# Editing a nanobody against citrate lyase acyl carrier protein

The target is bacterial citrate lyase acyl carrier protein: MKIAHPAFAGTLESSDLQVRIEPNNDGGIELVLDSTVEQQFGHAIRQVVLHTLDAMQVRDALVTIEDKGALDCVIRARVQAAVMRACDVQNIEWSQLS

The starting nanobody, numbered sequentially along its chain: EVQLVESGGGLVQPGGSLRLSCAASDYTIIFILMGWYRQAPGKGREFVAAIWRNGKPYYADSVKGRFTISRDNSKNTVYLQMNSLRAEDTAVYYCAAQAALNDGYWYWGQGTQVTVSS

Computed backbone of the complex, before any changes:
């Protein structure tokens, strides 16, 4: 999937995360992580994010994450939502865009 | 329910300038991202510019250097300064935003017409 414009998903509530995504014209994935559990889980969080982006075939993105202790399944869901919201916003006439 | 209301559209000559504004109806809603899309007759909706709550902007290549996006968080308002306008900029301009409250679903305004004509 190609990131076409900025978008975000998620909240800054406890056990959630906010995922902000933008196009990266310089190429590749750039990931900035700010997590309340970064010292213990930062590497694992980055791996879930990168694996999710790879599974969605996102090759070029600037990703900024603010994490409040989300579980891996929540991280995956919010990354997927951010990607989808940053793609295919071309057809406002269909009510399923949100 | 949150409504986004655009203003500042109109008719302008090529090379001219317009400033669009978009205000949210509820000042208490936190918008993480606010921006502008446009749609010319018979075409799909096209991204123009967006600005994060911290002020970081992002522009489509077609408008870089000519358009400037800004926001006033205290008024829940986003602005688009459009300079050096061309006929190709003629479109309905839509305000769009993502609120923290609904974890990032897109809200859309009703649009304002911008016409660049001799």
């Amino acid at each position: 999937m190609k990131i076409a414009h900025p978008a975000f998903a998620g909240t800054l509530e406890s056990s959630d995360l906010q995922v902000r995504i933008e196009p990266n014209n310089d190429g590749g994935i750039e990931l900035v992580l700010d997590s309340t559990v970064e010292q213990q889980f930062g590497h694992a969080i980055r791996q879930v994010v990168l694996h999710t982006l790879d599974a969605m075939q996102v090759r070029d993105a600037l990703v900024t994450i603010e994490d409040k202790g989300a579980l891996d399944c929540v991280i995956r869901a919010r990354v997927q939502a951010a990607v989808m919201r940053a793609c295919d916003v071309q057809n406002i006439e269909w009510s399923q865009l949100s | 329910e949150v409504q986004l209301v655009e203003s500042g559209g109109g008719l302008v000559q090529p090379g001219g300038s317009l400033r669009l504004s978009c205000a949210a109806s509820d000042y208490t809603i936190i918008f993480i991202l606010m921006g502008w899309y446009r749609q010319a007759p018979g075409k799909g909706r096209e991204f123009v510019a967006a600005i994060w709550r911290n002020g970081k902007p992002y522009y489509a290549d077609s408008v870089k250097g000519r358009f400037t996006i800004s926001r006033d968080n205290s008024k829940n308002t986003v602005y688009l300064q459009m300079n050096s306008l061309r006929a190709e900029d003629t479109a309905v301009y839509y305000c769009a935003a993502q609120a923290a409250l609904n974890d990032g679903y897109w809200y859309w305004g009703q649009g304002t017409q911008v016409t660049v004509s001799s």

Nothing here has been measured; all structures and effects on binding are computed predictions.

## Candidate 1: Ile32 to Met and Gly104 to Val

These edits, in CDR1 and CDR3 respectively, are predicted to destabilize the complex. Met32 rests against target Phe8 as isoleucine does, but Val104 loses glycine's backbone hydrogen bond to target Arg85, and its neighbour Asp103 loses one to target Gly10. That points toward valine disturbing the loop, though the pair cannot be separated.

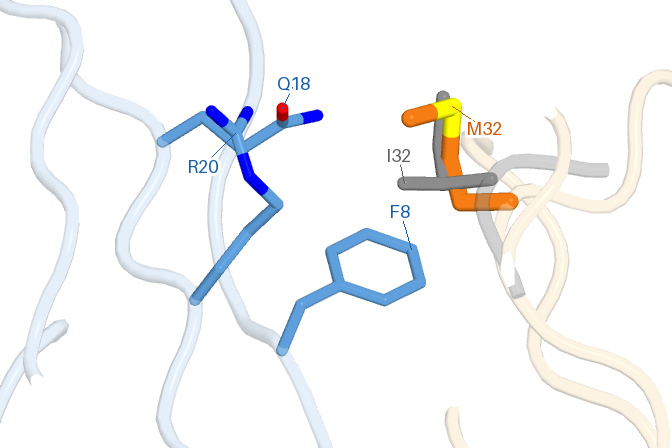
Ile32 to Met beside target Phe8, Gln18 and Arg20, with the old side chain gray, the new one orange and target residues blue. Here and below, any dashes link polar atoms that lie close in one sampled model; the text counts only contacts that most of the models share.

## Candidate 2: Ile32 to Glu

This variant is predicted to associate more readily than the starting design and becomes the best design so far. Glu32 keeps the contact with target Phe8 and adds a salt bridge to target Arg20. Its methylenes can still lie against the ring while its carboxylate pairs with the arginine, which probably explains the gain.

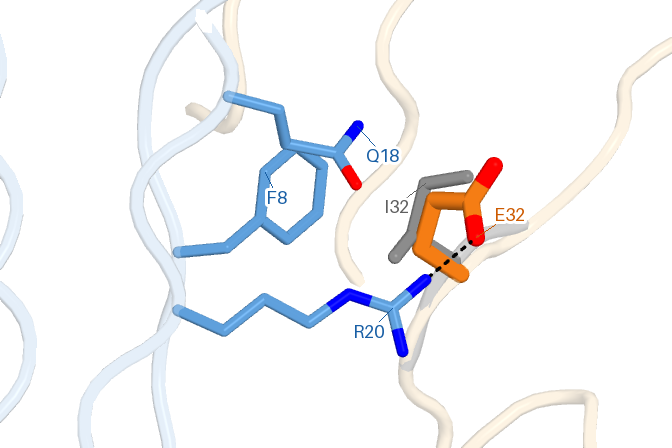
Ile32 to Glu with target Phe8, Gln18 and Arg20.

## Candidate 3: Gln98 to Thr and Asp103 to Ser

With both CDR3 edits, predicted binding is far weaker than for the best design so far. Thr98 still touches target Phe8 but gives up glutamine's hydrogen bond to that residue's backbone and its contact with target Ala7. Ser103 retains the backbone hydrogen bonds but, being neutral, loses the salt bridge to target Arg78. Either shortening could be costly.

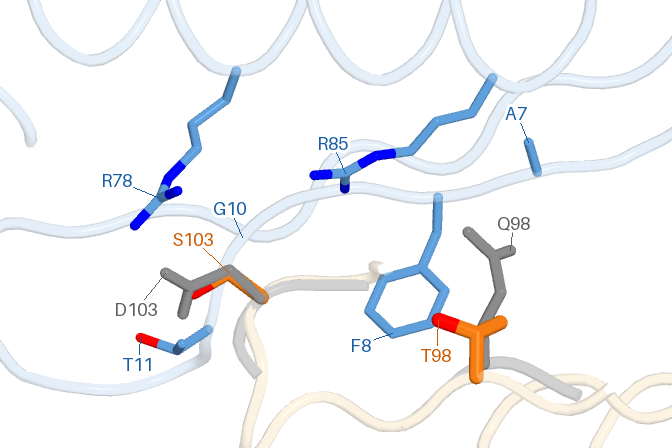
Gln98 to Thr and Asp103 to Ser with target Ala7, Phe8, Gly10, Thr11, Arg78 and Arg85.

## Candidate 4: Tyr58 to Asn and Tyr105 to Ala

Replacing these tyrosines, in CDR2 and CDR3, stabilizes the modelled complex, and both edits carry forward. Tyr58 lies against target Pro6 and Pro23; Asn58 keeps the first contact and donates a hydrogen bond to target Glu22. Ala105 gives up tyrosine's packing against target Arg85, while framework Trp108 picks up target Ile92. The new hydrogen bond is an attractive explanation, but neither edit is tested alone.

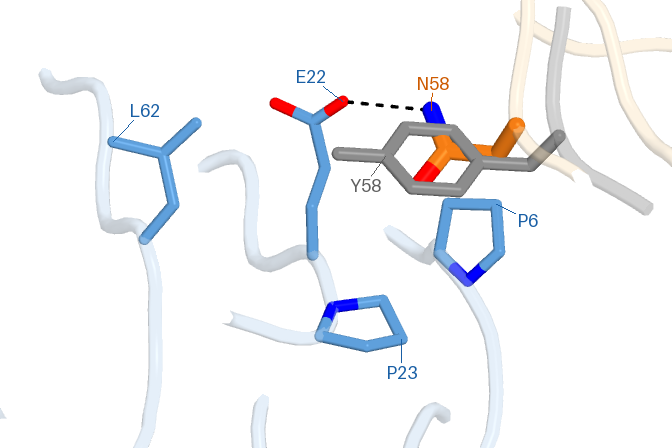
Tyr58 to Asn with target Pro6, Glu22, Pro23 and Leu62.

## Candidate 5: Asp103 to Leu

This CDR3 variant is expected to associate less readily than the best design so far. The backbone hydrogen bond to target Arg85 survives, but the packing and salt bridge with target Arg78 go. Leucine branches much as aspartate does, so the missing charge is the likely cause.

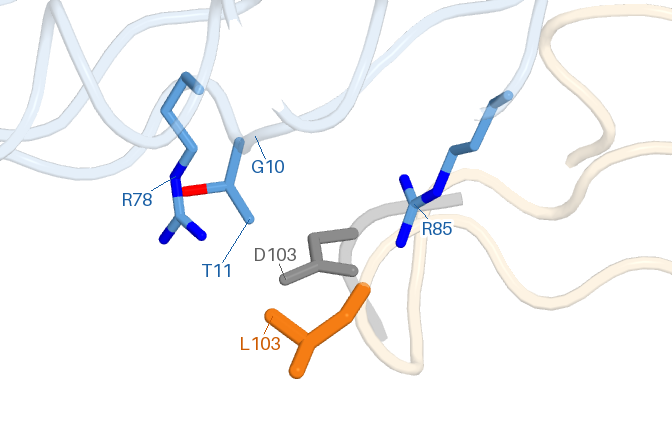
Asp103 to Leu with target Gly10, Thr11, Arg78 and Arg85.

## Candidate 6: Gly104 to Arg

Arginine at this CDR3 position weakens predicted binding. In the best design so far, Gly104 only brushes target Phe8 and Arg85, and arginine manages just a glancing contact with the latter. The contacts explain little, though lost backbone freedom or a positive charge near target Arg85 might contribute.

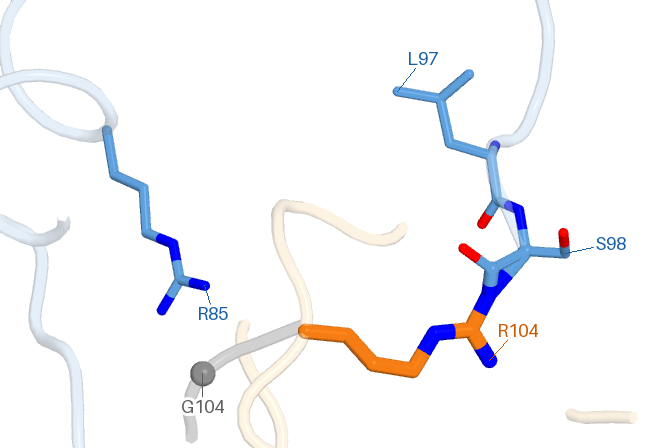
Gly104 to Arg with target Arg85, Leu97 and Ser98, the old binder overlaid on the new pose.

## Candidate 7: Asp103 to Arg

Reversing this CDR3 charge is computed to destabilize the complex. As with leucine, the backbone still bonds to target Arg85 while the pairing with target Arg78 disappears. Two different replacements sharing that loss suggest that the carboxylate itself matters.

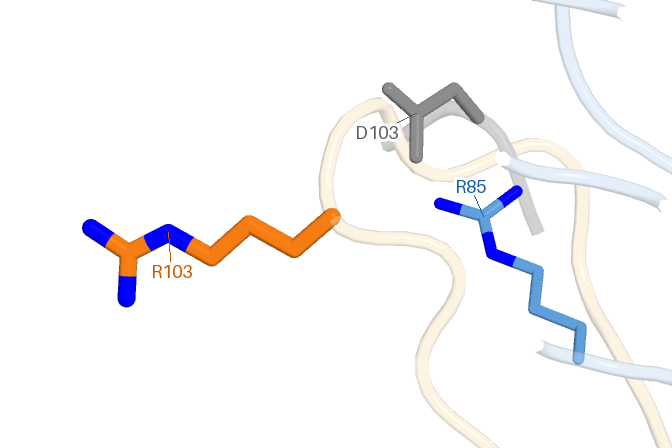
Asp103 to Arg with target Arg85, the old binder overlaid on the new pose.

## Candidate 8: Leu33 to Phe

This CDR1 variant is predicted to associate far less readily than the best design so far. Leu33 sits against target Pro6, whereas the phenylalanine variant cannot be placed reliably on the target. The rigid ring may be too large for the space, but there are no trustworthy contacts to confirm that.

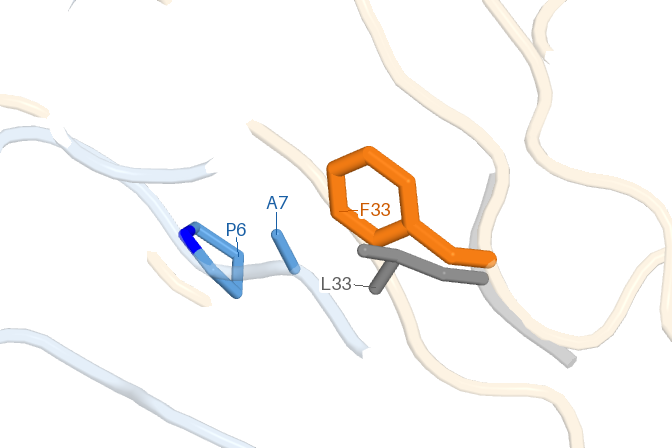
Leu33 to Phe with target Pro6 and Ala7.

## Candidate 9: Asn54 to Lys

Predicted binding is about the same after this CDR2 edit, which is not kept. Asn54 only grazes target Arg20, and lysine finds no lasting partner, so the position seems peripheral. Framework Arg45 also leaves target Trp94, apparently at little cost.

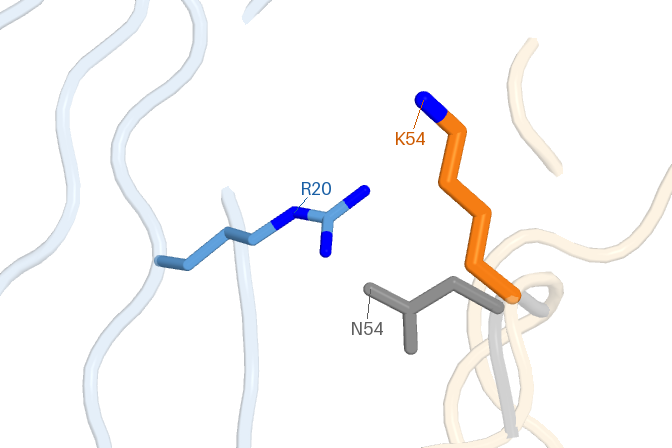
Asn54 to Lys with target Arg20.

## Candidate 10: Glu32 to Leu and Asn58 to Ser

Together, these CDR1 and CDR2 edits destabilize the modelled complex. Leu32 keeps target Phe8 and reaches target Gln18, but cannot form the salt bridge to target Arg20. Ser58 loses the hydrogen bond to target Glu22. The added packing seems not to repay the polar losses, though each edit's share is unclear.

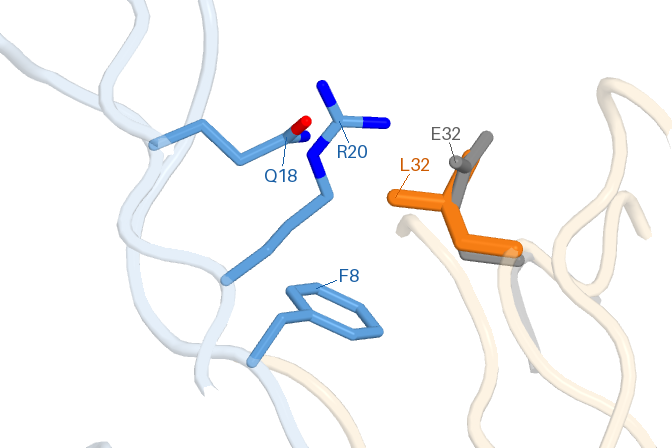
Glu32 to Leu with target Phe8, Gln18 and Arg20.

## Candidate 11: Gly104 to Tyr

This CDR3 variant is expected to associate much less readily than the best design so far. Tyrosine replaces glycine's light contacts with packing against target Gly10 and Arg85, yet binder Asp103 loses its salt bridge to target Arg78. Accommodating the ring probably shifts the loop at the expense of a more valuable interaction.

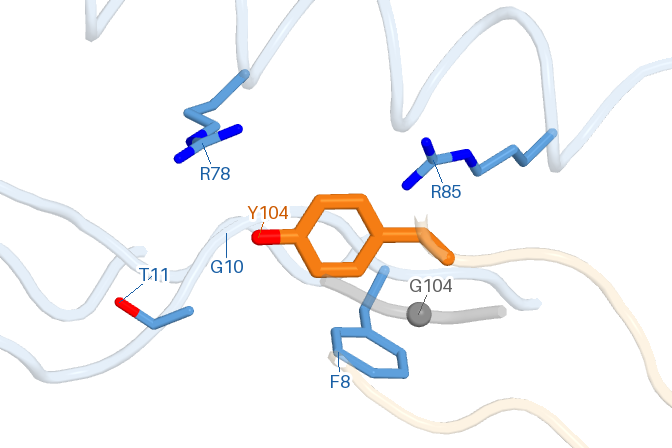
Gly104 to Tyr with target Phe8, Gly10, Thr11, Arg78 and Arg85.

## Candidate 12: Ala50 to Pro and Asn58 to Gln

This CDR2 pair is predicted to destabilize the complex severely. Beforehand, both residues touch target Pro6 and Asn58 bonds to target Glu22; afterwards, no dependable binding arrangement emerges. Proline lacks a backbone amide hydrogen and could disrupt the binder's strand, but the longer glutamine may also contribute.

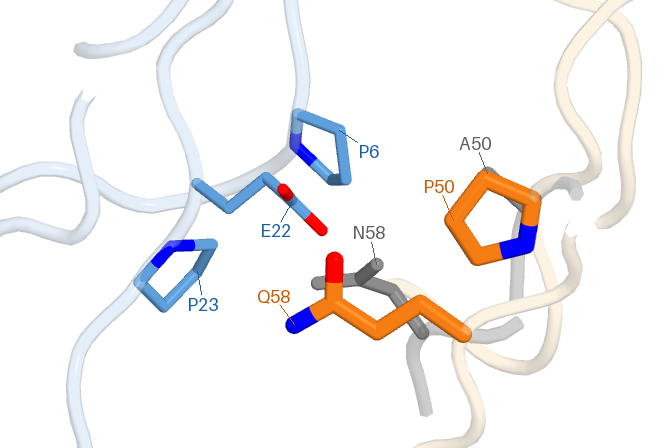
Ala50 to Pro and Asn58 to Gln with target Pro6, Glu22 and Pro23.

## Candidate 13: Asn58 to Ser

On its own, this CDR2 edit gives weaker predicted binding. Serine only skims target Pro6 and Glu22, apparently too short to reproduce asparagine's packing and hydrogen bond. A new bond from framework Asp61 to target Asn25 does not compensate. Serine may therefore account for at least part of candidate 10's result.

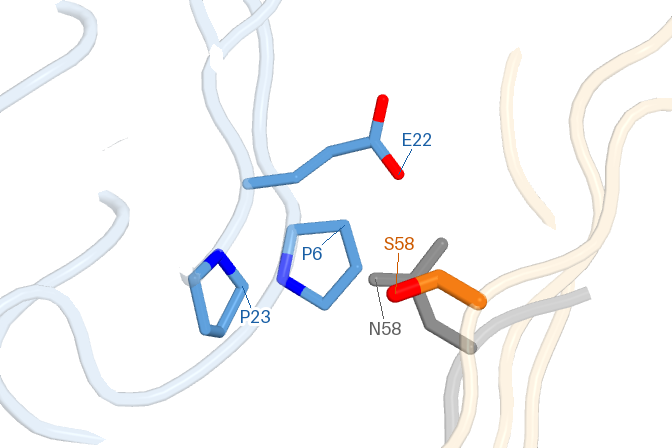
Asn58 to Ser with target Pro6, Glu22 and Pro23.

## Candidate 14: Arg53 to Glu

This CDR2 variant is computed to associate more readily and becomes the best design so far. Arg53 has no stable partner, whereas Glu53 forms a salt bridge with target Arg20. Binder Glu32 gives up its own bridge to that arginine, so the pairing simply changes hands. The gain may come from removing a positive charge near target Arg20, or from binder Leu33 now reaching target Phe8.

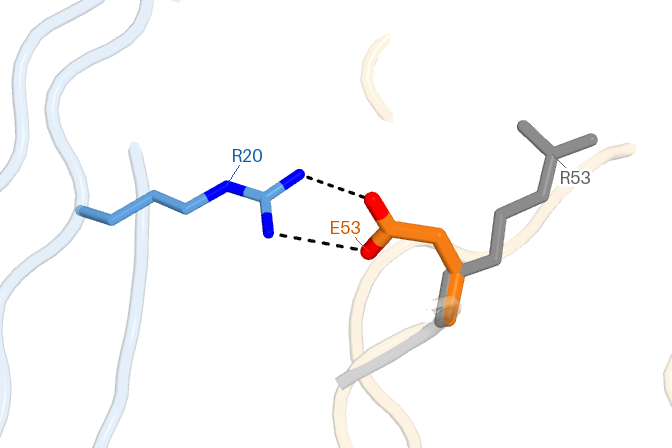
Arg53 to Glu with target Arg20.

## Candidate 15: Glu32 to Arg

With this CDR1 charge reversal, predicted binding is weaker than for the best design so far. Arg32 still lies against target Phe8 but brings a like charge close to target Arg20. Binder Leu33 also leaves target Phe8, and binder Gly104 loses its backbone bond to target Arg85. Repulsion is a plausible cause, so charge seems to matter here even without a direct salt bridge.

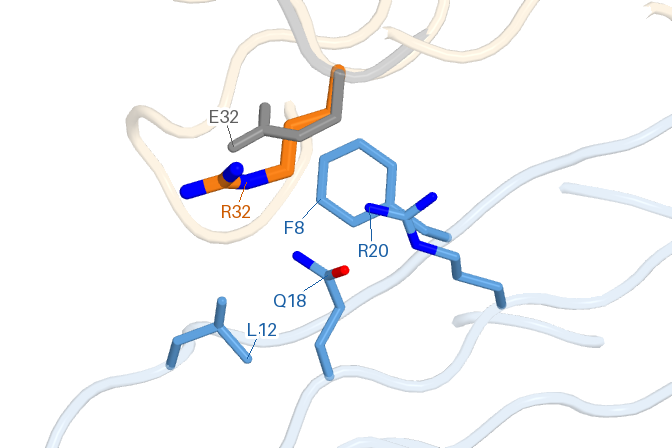
Glu32 to Arg with target Phe8, Leu12, Gln18 and Arg20.

## Candidate 16: Ala99 to Pro

This CDR3 edit strongly destabilizes the modelled complex. Alanine and proline alike make only marginal contact with target Phe8. Binder Leu33 loses that ring, while binder Glu32 regains its bridge to target Arg20. These shifts do not explain so large a drop; proline may strain the loop's backbone.

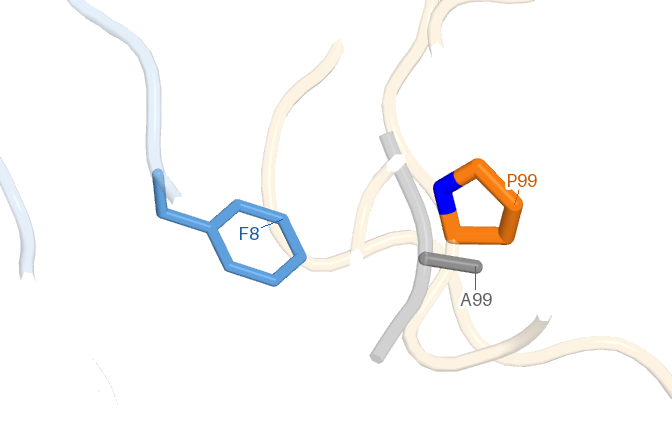
Ala99 to Pro with target Phe8.

## The final design: Ile32 to Glu, Arg53 to Glu, Tyr58 to Asn and Tyr105 to Ala

Candidate 14 is the best overall, with a confidently modelled interface and far better predicted binding than the starting design.

Its sequence is: EVQLVESGGGLVQPGGSLRLSCAASDYTIIFELMGWYRQAPGKGREFVAAIWENGKPNYADSVKGRFTISRDNSKNTVYLQMNSLRAEDTAVYYCAAQAALNDGAWYWGQGTQVTVSS

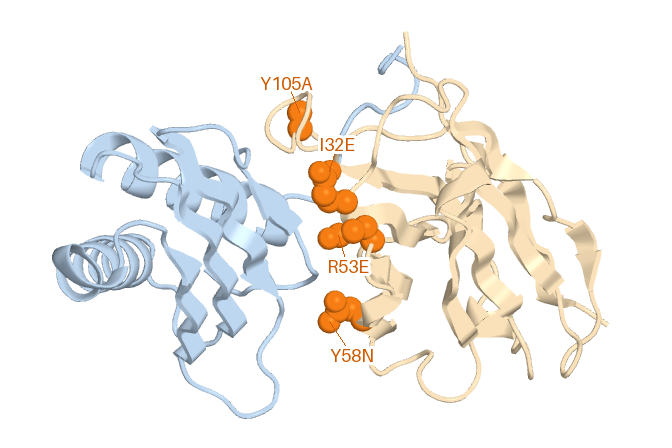
The whole final complex, target pale blue and binder pale orange, with side chains that differ from the start as orange spheres.

## What this target wants from a binder

The predictions favor close packing over the target's His5 to Phe8 stretch, supplied by binder Leu33, Ala50, Ala100 and the aromatics Tyr37, Phe47 and Trp52. Binder Gln98 adds a hydrogen bond to the backbone there, and binder Trp106 rests against Arg85 on the target's helix.

Around that core, they favor complementary polar groups on the binder: acids at 32 and 53 near target Arg20, aspartate at 103 for target Arg78, and Lys56 and Asn58 for target Glu22.

They argue against a positive charge at binder position 32 or 53, removing the acid at 103, shortening Asn58 to serine, or enlarging Leu33 to phenylalanine. Position 104 fares best as glycine, and proline is disfavored at 99 and possibly at 50. Extra packing is a poor trade in these models when it costs an established salt bridge.